Designing a small binder for an acyl-CoA thioesterase

This site on an acyl-CoA thioesterase from Oscillospiraceae poses a mixed chemical problem. It offers a strand edge with backbone hydrogen-bonding groups, nonpolar side chains beside it, and charged residues nearby. A partner must cover the greasy surface while keeping the polar groups satisfied.

Target sequence: MKVVHHSNYIRWMEEARVYYLDKWGYNFRDLEESGLVSPVVSVTGRFVTSAEFTDEIIIYIGVSDLKSAKFVMNYRMIRESDGALVFEGESVHCFIREDRSIIRLERDLPGLYNKLKELKEQKDPD

Starting binder, 65 residues: MTVTVYAPIRIREGDRYIVPAGGRYATKDTLREAQEAAMEAAMAVIDRRPNIEEFRIDFEPEYNN

The binder lays its helix and third strand against the site. All structures and outcomes here are computed, and none is measured. Every swap is made in the binder, and each variant is compared with the baseline, the best design so far.

Q: Would you expect Met39 to His, Asp47 to Asn and Glu53 to Gln to help the binder engage the target?

A: No, they are predicted to hinder engagement. In the baseline, Met39 rests on target Ile10, Asp47 hydrogen-bonds to target His6 and Ser7, and Glu53 pairs backbones with target Phe47. The variant cannot be placed reliably. Losing a greasy side chain or a charged hydrogen-bond acceptor could matter, but no swap is isolated.

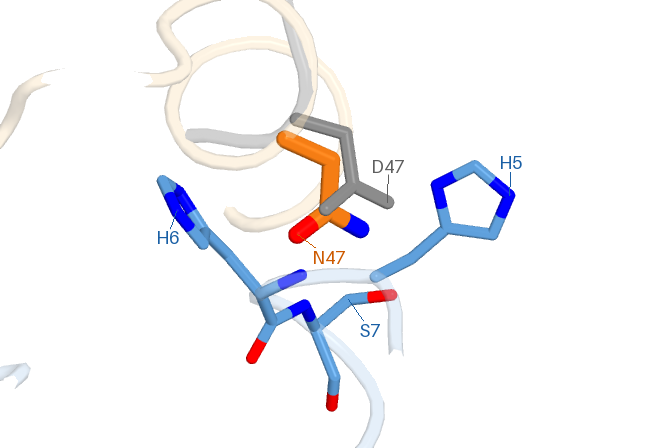
Asp47 to Asn near target His5, His6 and Ser7, overlaid on the earlier pose, with the old side chain gray, the new one orange and target residues blue. These views use one predicted model apiece and draw its polar contacts as dashes; a bond that most other predictions lack is treated as absent in the text.

Q: Could you tell me whether Glu53 to Val loses or gains affinity?

A: Neither, by prediction. This third-strand position bonds to target Phe47 through its backbone, which valine does equally well. The baseline stays.

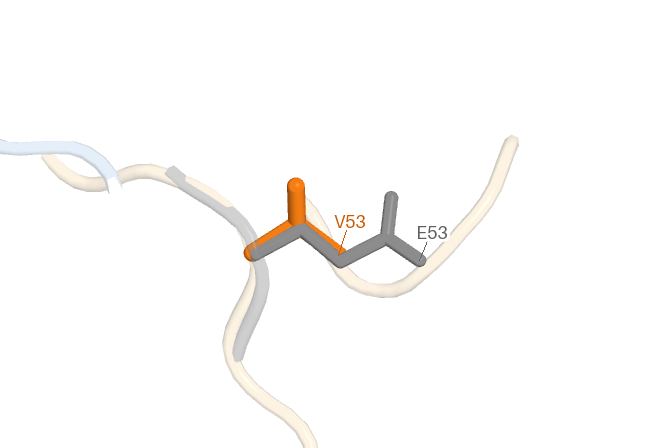
Glu53 to Val, with no target residue close enough to draw.

Q: Is binding enhanced by Leu31 to Arg?

A: No, predicted binding is diminished. Leu31, in the helix, lies against target Pro39, and with arginine the model finds no dependable pose. A long, charged side chain probably suits this nonpolar patch poorly.

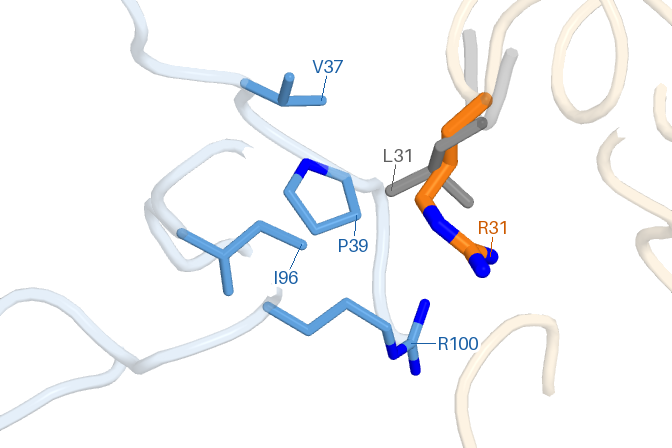
Leu31 to Arg beside target Val37, Pro39, Ile96 and Arg100.

Q: Would Tyr63 to Phe disrupt binding?

A: No, it greatly enhances predicted binding, and this variant becomes the baseline. Near the end of the third strand, either ring leans on target Arg100. Only a hydroxyl is removed, and the contacts do not explain so large a gain.

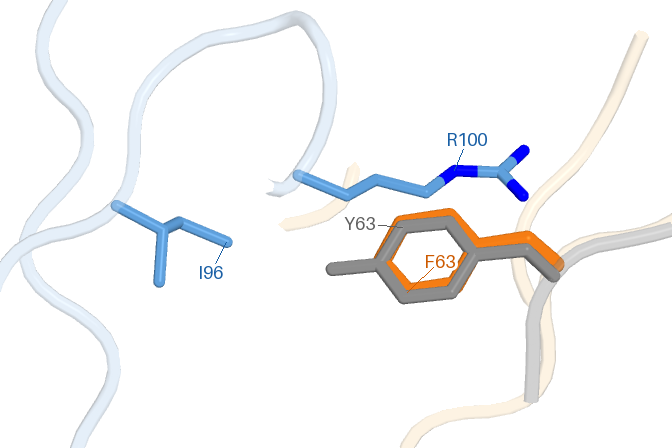
Tyr63 to Phe near target Ile96 and Arg100.

Q: Should Ala44 to Asp with Pro50 to Asp help engagement?

A: No, the pair is expected to hinder it. Helix position 44 has no lasting target contact in either form, and loop position 50 loses only a glancing touch on target His6. These contacts offer little explanation.

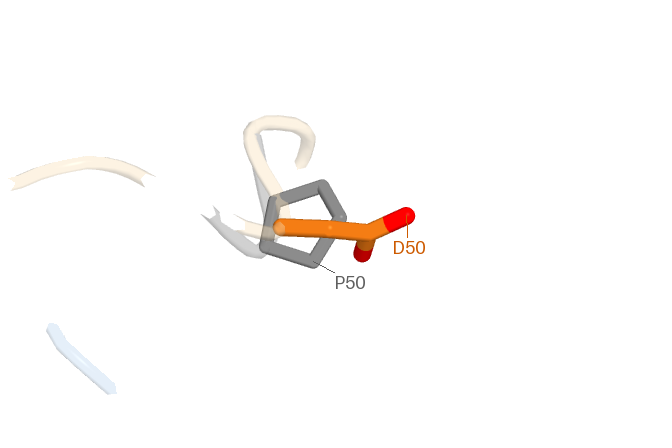
Pro50 to Asp, with no target residue within drawing range.

Q: Does combining Val19 to His, Ala44 to Asp and Glu53 to Val lose or gain affinity?

A: It gains predicted affinity, and all three swaps enter the baseline. Position 19, in the second strand, and position 44 make no steady contact before or after, while Val53 keeps the backbone bond to target Phe47. The cause is unclear, and no single swap earns the credit.

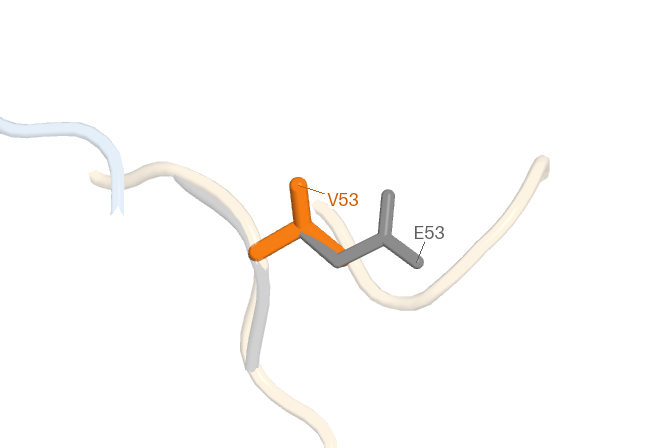
Glu53 to Val, with no target residue near enough to show.

Q: Is binding enhanced by Pro50 to Asp alone?

A: No, modelled binding is essentially unaltered, so Pro50 stays. The loop gives up its faint touch on target His6, which apparently contributes little.

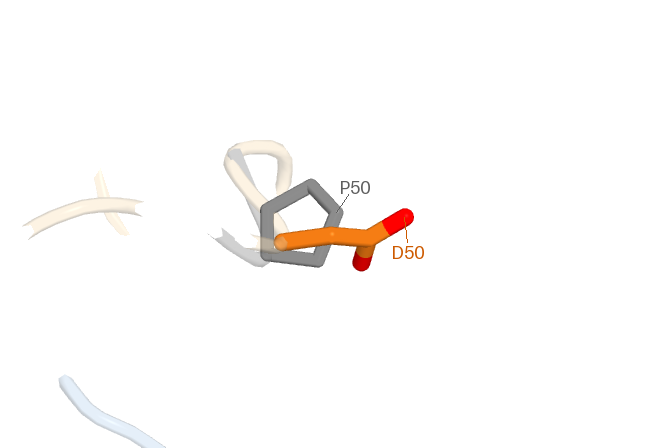
Pro50 to Asp, with no target residue close enough to appear.

Q: Would Phe55 to Glu disrupt binding?

A: Yes, predicted binding is severely disrupted. From the third strand, Phe55 nestles among target Ile10, Val43, Thr44, Gly45, Phe47 and Phe87, and pairs backbones with Gly45. The glutamate variant has no reliable pose. It likely leaves this largely nonpolar pocket underfilled while asking it to bury a charge.

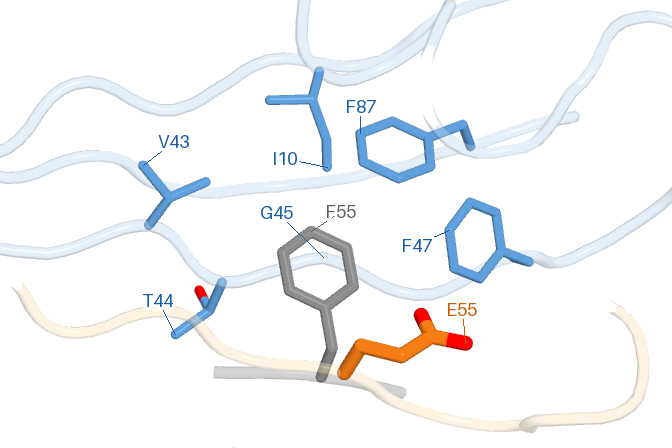
Phe55 to Glu, overlaid on the earlier pose, among target Ile10, Val43, Thr44, Gly45, Phe47 and Phe87.

Q: Would you expect Arg49 to Tyr, Pro50 to Asp and Glu60 to Val to help?

A: No, predicted engagement seems unaffected, and the baseline stands. Loop position 49 goes from brushing target His6 to forming a backbone hydrogen bond with it, but binder Ile46 loses contact with target Phe47, perhaps offsetting that. Position 50 still only grazes target His6, and strand position 60 remains without steady contact.

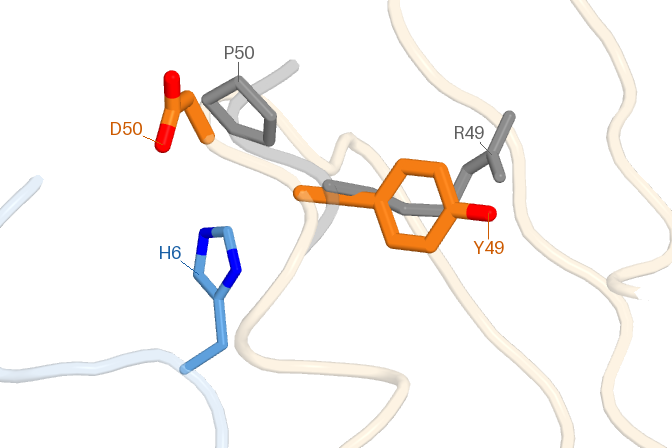
Arg49 to Tyr and Pro50 to Asp near target His6.

Q: Is affinity lost or gained with Leu31 to Tyr, Pro50 to Gln and Ile57 to Asn?

A: A great deal of predicted affinity is lost. In the baseline, Leu31 meets target Pro39 and Ile96, Pro50 skims target His6, and Ile57 pairs backbones with target Val43. The variant cannot be placed with confidence. A bulkier residue at 31 or a weaker strand former at 57 could be responsible.

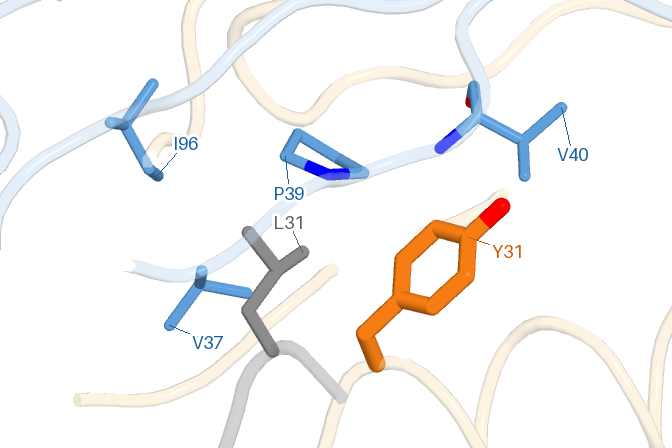
Leu31 to Tyr, overlaid on the earlier pose, near target Val37, Pro39, Val40 and Ile96.

Q: Is binding enhanced by Lys28 to Gly with Pro50 to Asp?

A: Yes, predicted binding is enhanced, and both swaps join the baseline. Neither new residue holds a steady target contact, nor did Lys28 in the second strand. Binder Leu31 and Glu54 even lose contact with target Ile96 and Arg46, respectively. Since Asp50 alone was neutral on the same baseline, Gly28 probably matters, alone or with it, though the contacts do not show how.

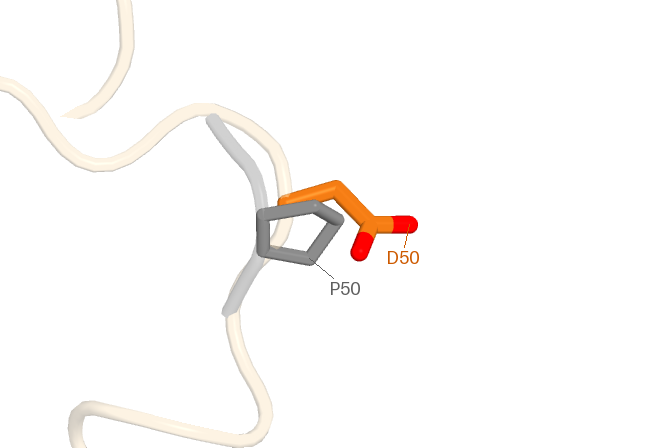
Pro50 to Asp, with no target residue in drawing range.

Q: Would Phe55 to Tyr, Phe59 to Tyr and Phe63 to Tyr together disrupt binding?

A: Yes, modelled binding is badly disrupted. Tyr55 keeps the same pocket contacts, Tyr59 keeps target Val40 and the backbone bond to Val41 while adding Ser42, and Tyr63 stays on target Arg100. Elsewhere, binder Asp47 loses its bond to the backbone of target His6. Burying a hydroxyl at 55 is a plausible cost, but it is not tested alone.

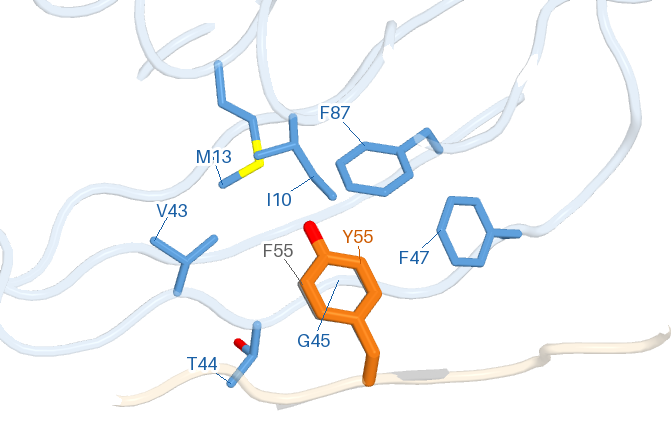
Phe55 to Tyr among target Ile10, Met13, Val43, Thr44, Gly45, Phe47 and Phe87.

Q: Should Asp58 to Leu help the binder engage?

A: No, it is predicted to hinder engagement. Either residue at this third-strand position only brushes target Val41 and Ser42. Binder Leu31 and Glu54 regain their contacts with target Ile96 and Arg46, so the contacts leave the decline unexplained.

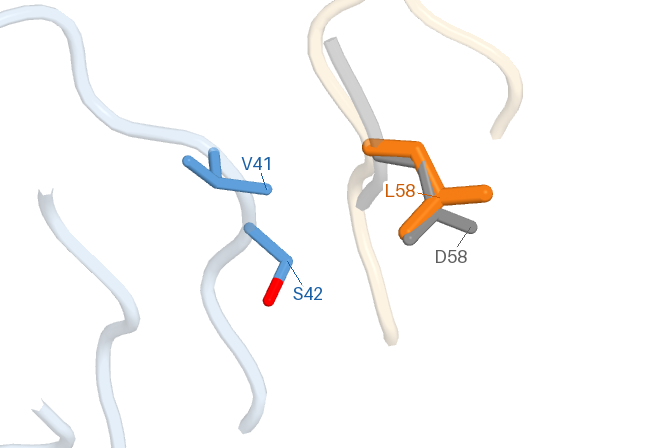
Asp58 to Leu beside target Val41 and Ser42.

Q: Can you tell me whether Arg49 to Lys loses or gains affinity?

A: Neither gain nor loss is predicted, and Arg49 stays. Both side chains are positive and make only fleeting contact with target His6, so little changes at the interface.

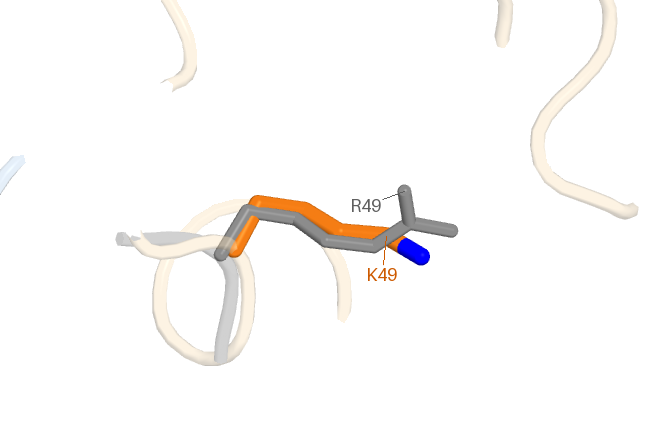
Arg49 to Lys, with no target residue close enough to draw.

Q: Is binding enhanced by Arg32 to Tyr, Glu40 to Asp and Phe59 to Val?

A: No, computed binding is greatly diminished. In the helix, position 32 trades its salt bridge to target Glu32 for contact with target Val37 and Pro39, and the shorter Asp40 loses the bridge to target Arg11. Val59 keeps its backbone bond but no longer covers target Val40. Binder Leu31 and Gln35 also lose their hold on target Pro39 and Val40, respectively. New contacts from binder Met39 to target Val43 and binder Asp58 to target Ser42 apparently cannot compensate, and the blame cannot be divided among the swaps.

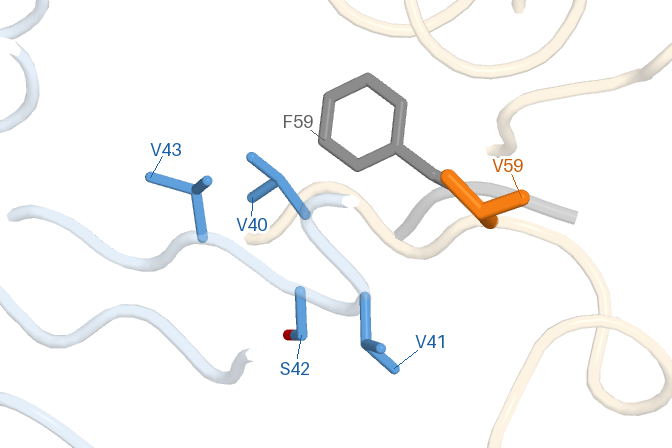
Phe59 to Val beside target Val40, Val41, Ser42 and Val43.

Q: Would Arg12 to Asn with Glu40 to Gly disrupt binding?

A: Yes, the predicted disruption is large. Position 12, in the first strand, loses a marginal touch on target Arg46, and Gly40 cannot bridge to target Arg11. Binder Leu31 and Glu54 again pick up target Ile96 and Arg46. The lost bridge is the likelier cause, since both variants lacking Glu40 fare badly, though glycine may also loosen the helix.

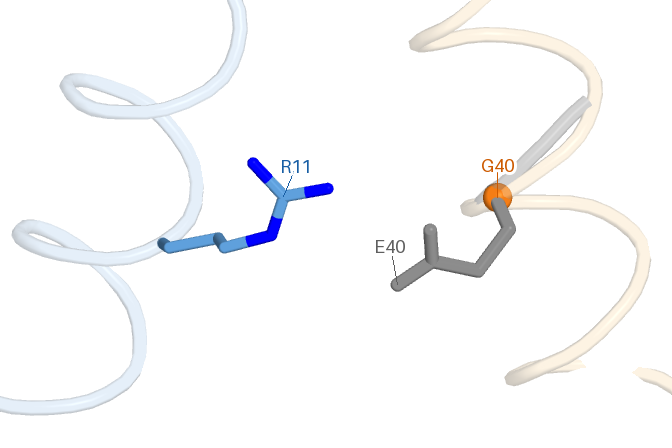
Glu40 to Gly near target Arg11.

Q: Would you expect Phe63 to Tyr alone to help?

A: No, predicted engagement is about the same, and Phe63 stays. Both rings rest on target Arg100. The earlier advantage of phenylalanine therefore seems to depend on the surrounding design, and the triple-tyrosine loss more likely involves position 55 or 59.

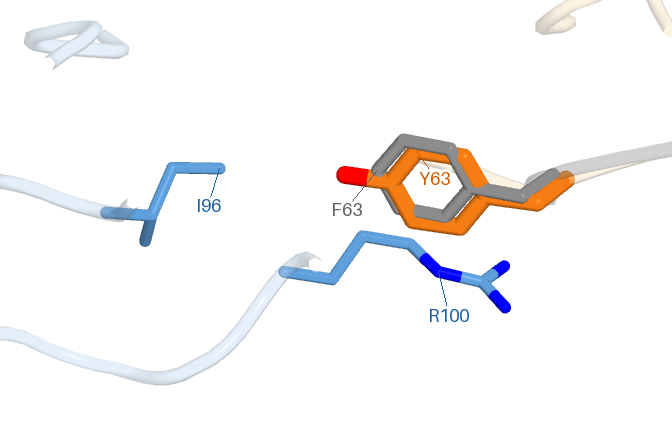
Phe63 to Tyr near target Ile96 and Arg100.

Q: Do Leu31 to Tyr and Ile52 to Asn lose or gain affinity?

A: They lose much predicted affinity. Tyr31 keeps target Pro39 but loses Val37. In the loop, Asn52 replaces isoleucine's side-chain contact with target His6 and Phe47 by a backbone bond to Phe47. The pose moves, and binder Met43 parts from target Arg11. Poorer nonpolar fit at either position could explain this.

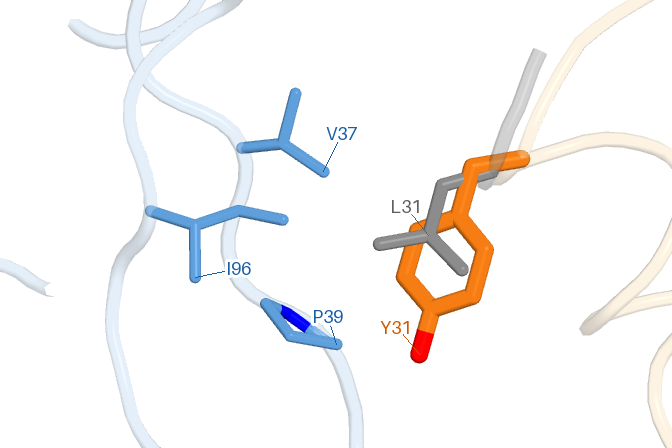
Leu31 to Tyr near target Val37, Pro39 and Ile96.

The best design overall carries Val19 to His, Lys28 to Gly, Ala44 to Asp, Pro50 to Asp, Glu53 to Val and Tyr63 to Phe. Its interface is modelled with confidence, and its predicted binding is far better than the starting design's.

Final sequence: MTVTVYAPIRIREGDRYIHPAGGRYATGDTLREAQEAAMEAAMDVIDRRDNIVEFRIDFEPEFNN

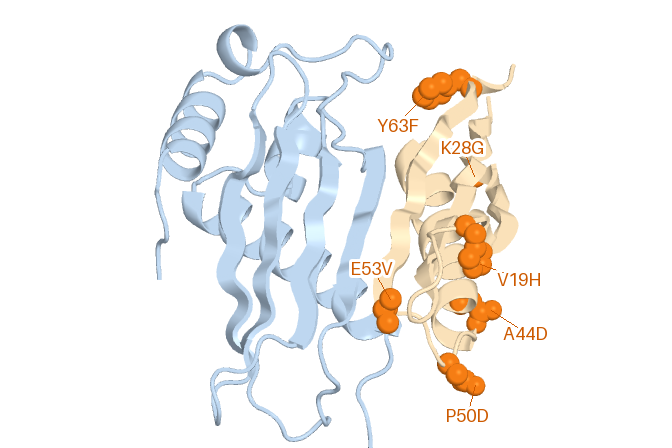
The whole final complex, with the target pale blue, the binder pale orange and side chains that differ from the start as orange spheres.

The predictions favor a binder strand whose positions 53, 55, 57 and 59 pair backbones with target Phe47, Gly45, Val43 and Val41. They favor Phe55 in the nonpolar pocket, Leu31 against target Pro39, and Asp58 over leucine. Either phenylalanine or tyrosine at binder position 63 suits target Arg100 in the final design.

Combined swaps suggest, less firmly, keeping nonpolar Met39, Ile52, Ile57 and Phe59, Asp47 for hydrogen bonds to target His6 and Ser7, and Arg32 and Glu40 for salt bridges to target Glu32 and Arg11. Binder Gln35 on target Val40 and binder Met43 on the target's helix also belong to the interface, but are never swapped. Binder positions 49, 50 and 53 appear fairly tolerant. The predictions argue against putting charge at 31 or 55, adding hydroxyls to the rings at 55 and 59 together, or shortening the salt-bridging side chain at 40.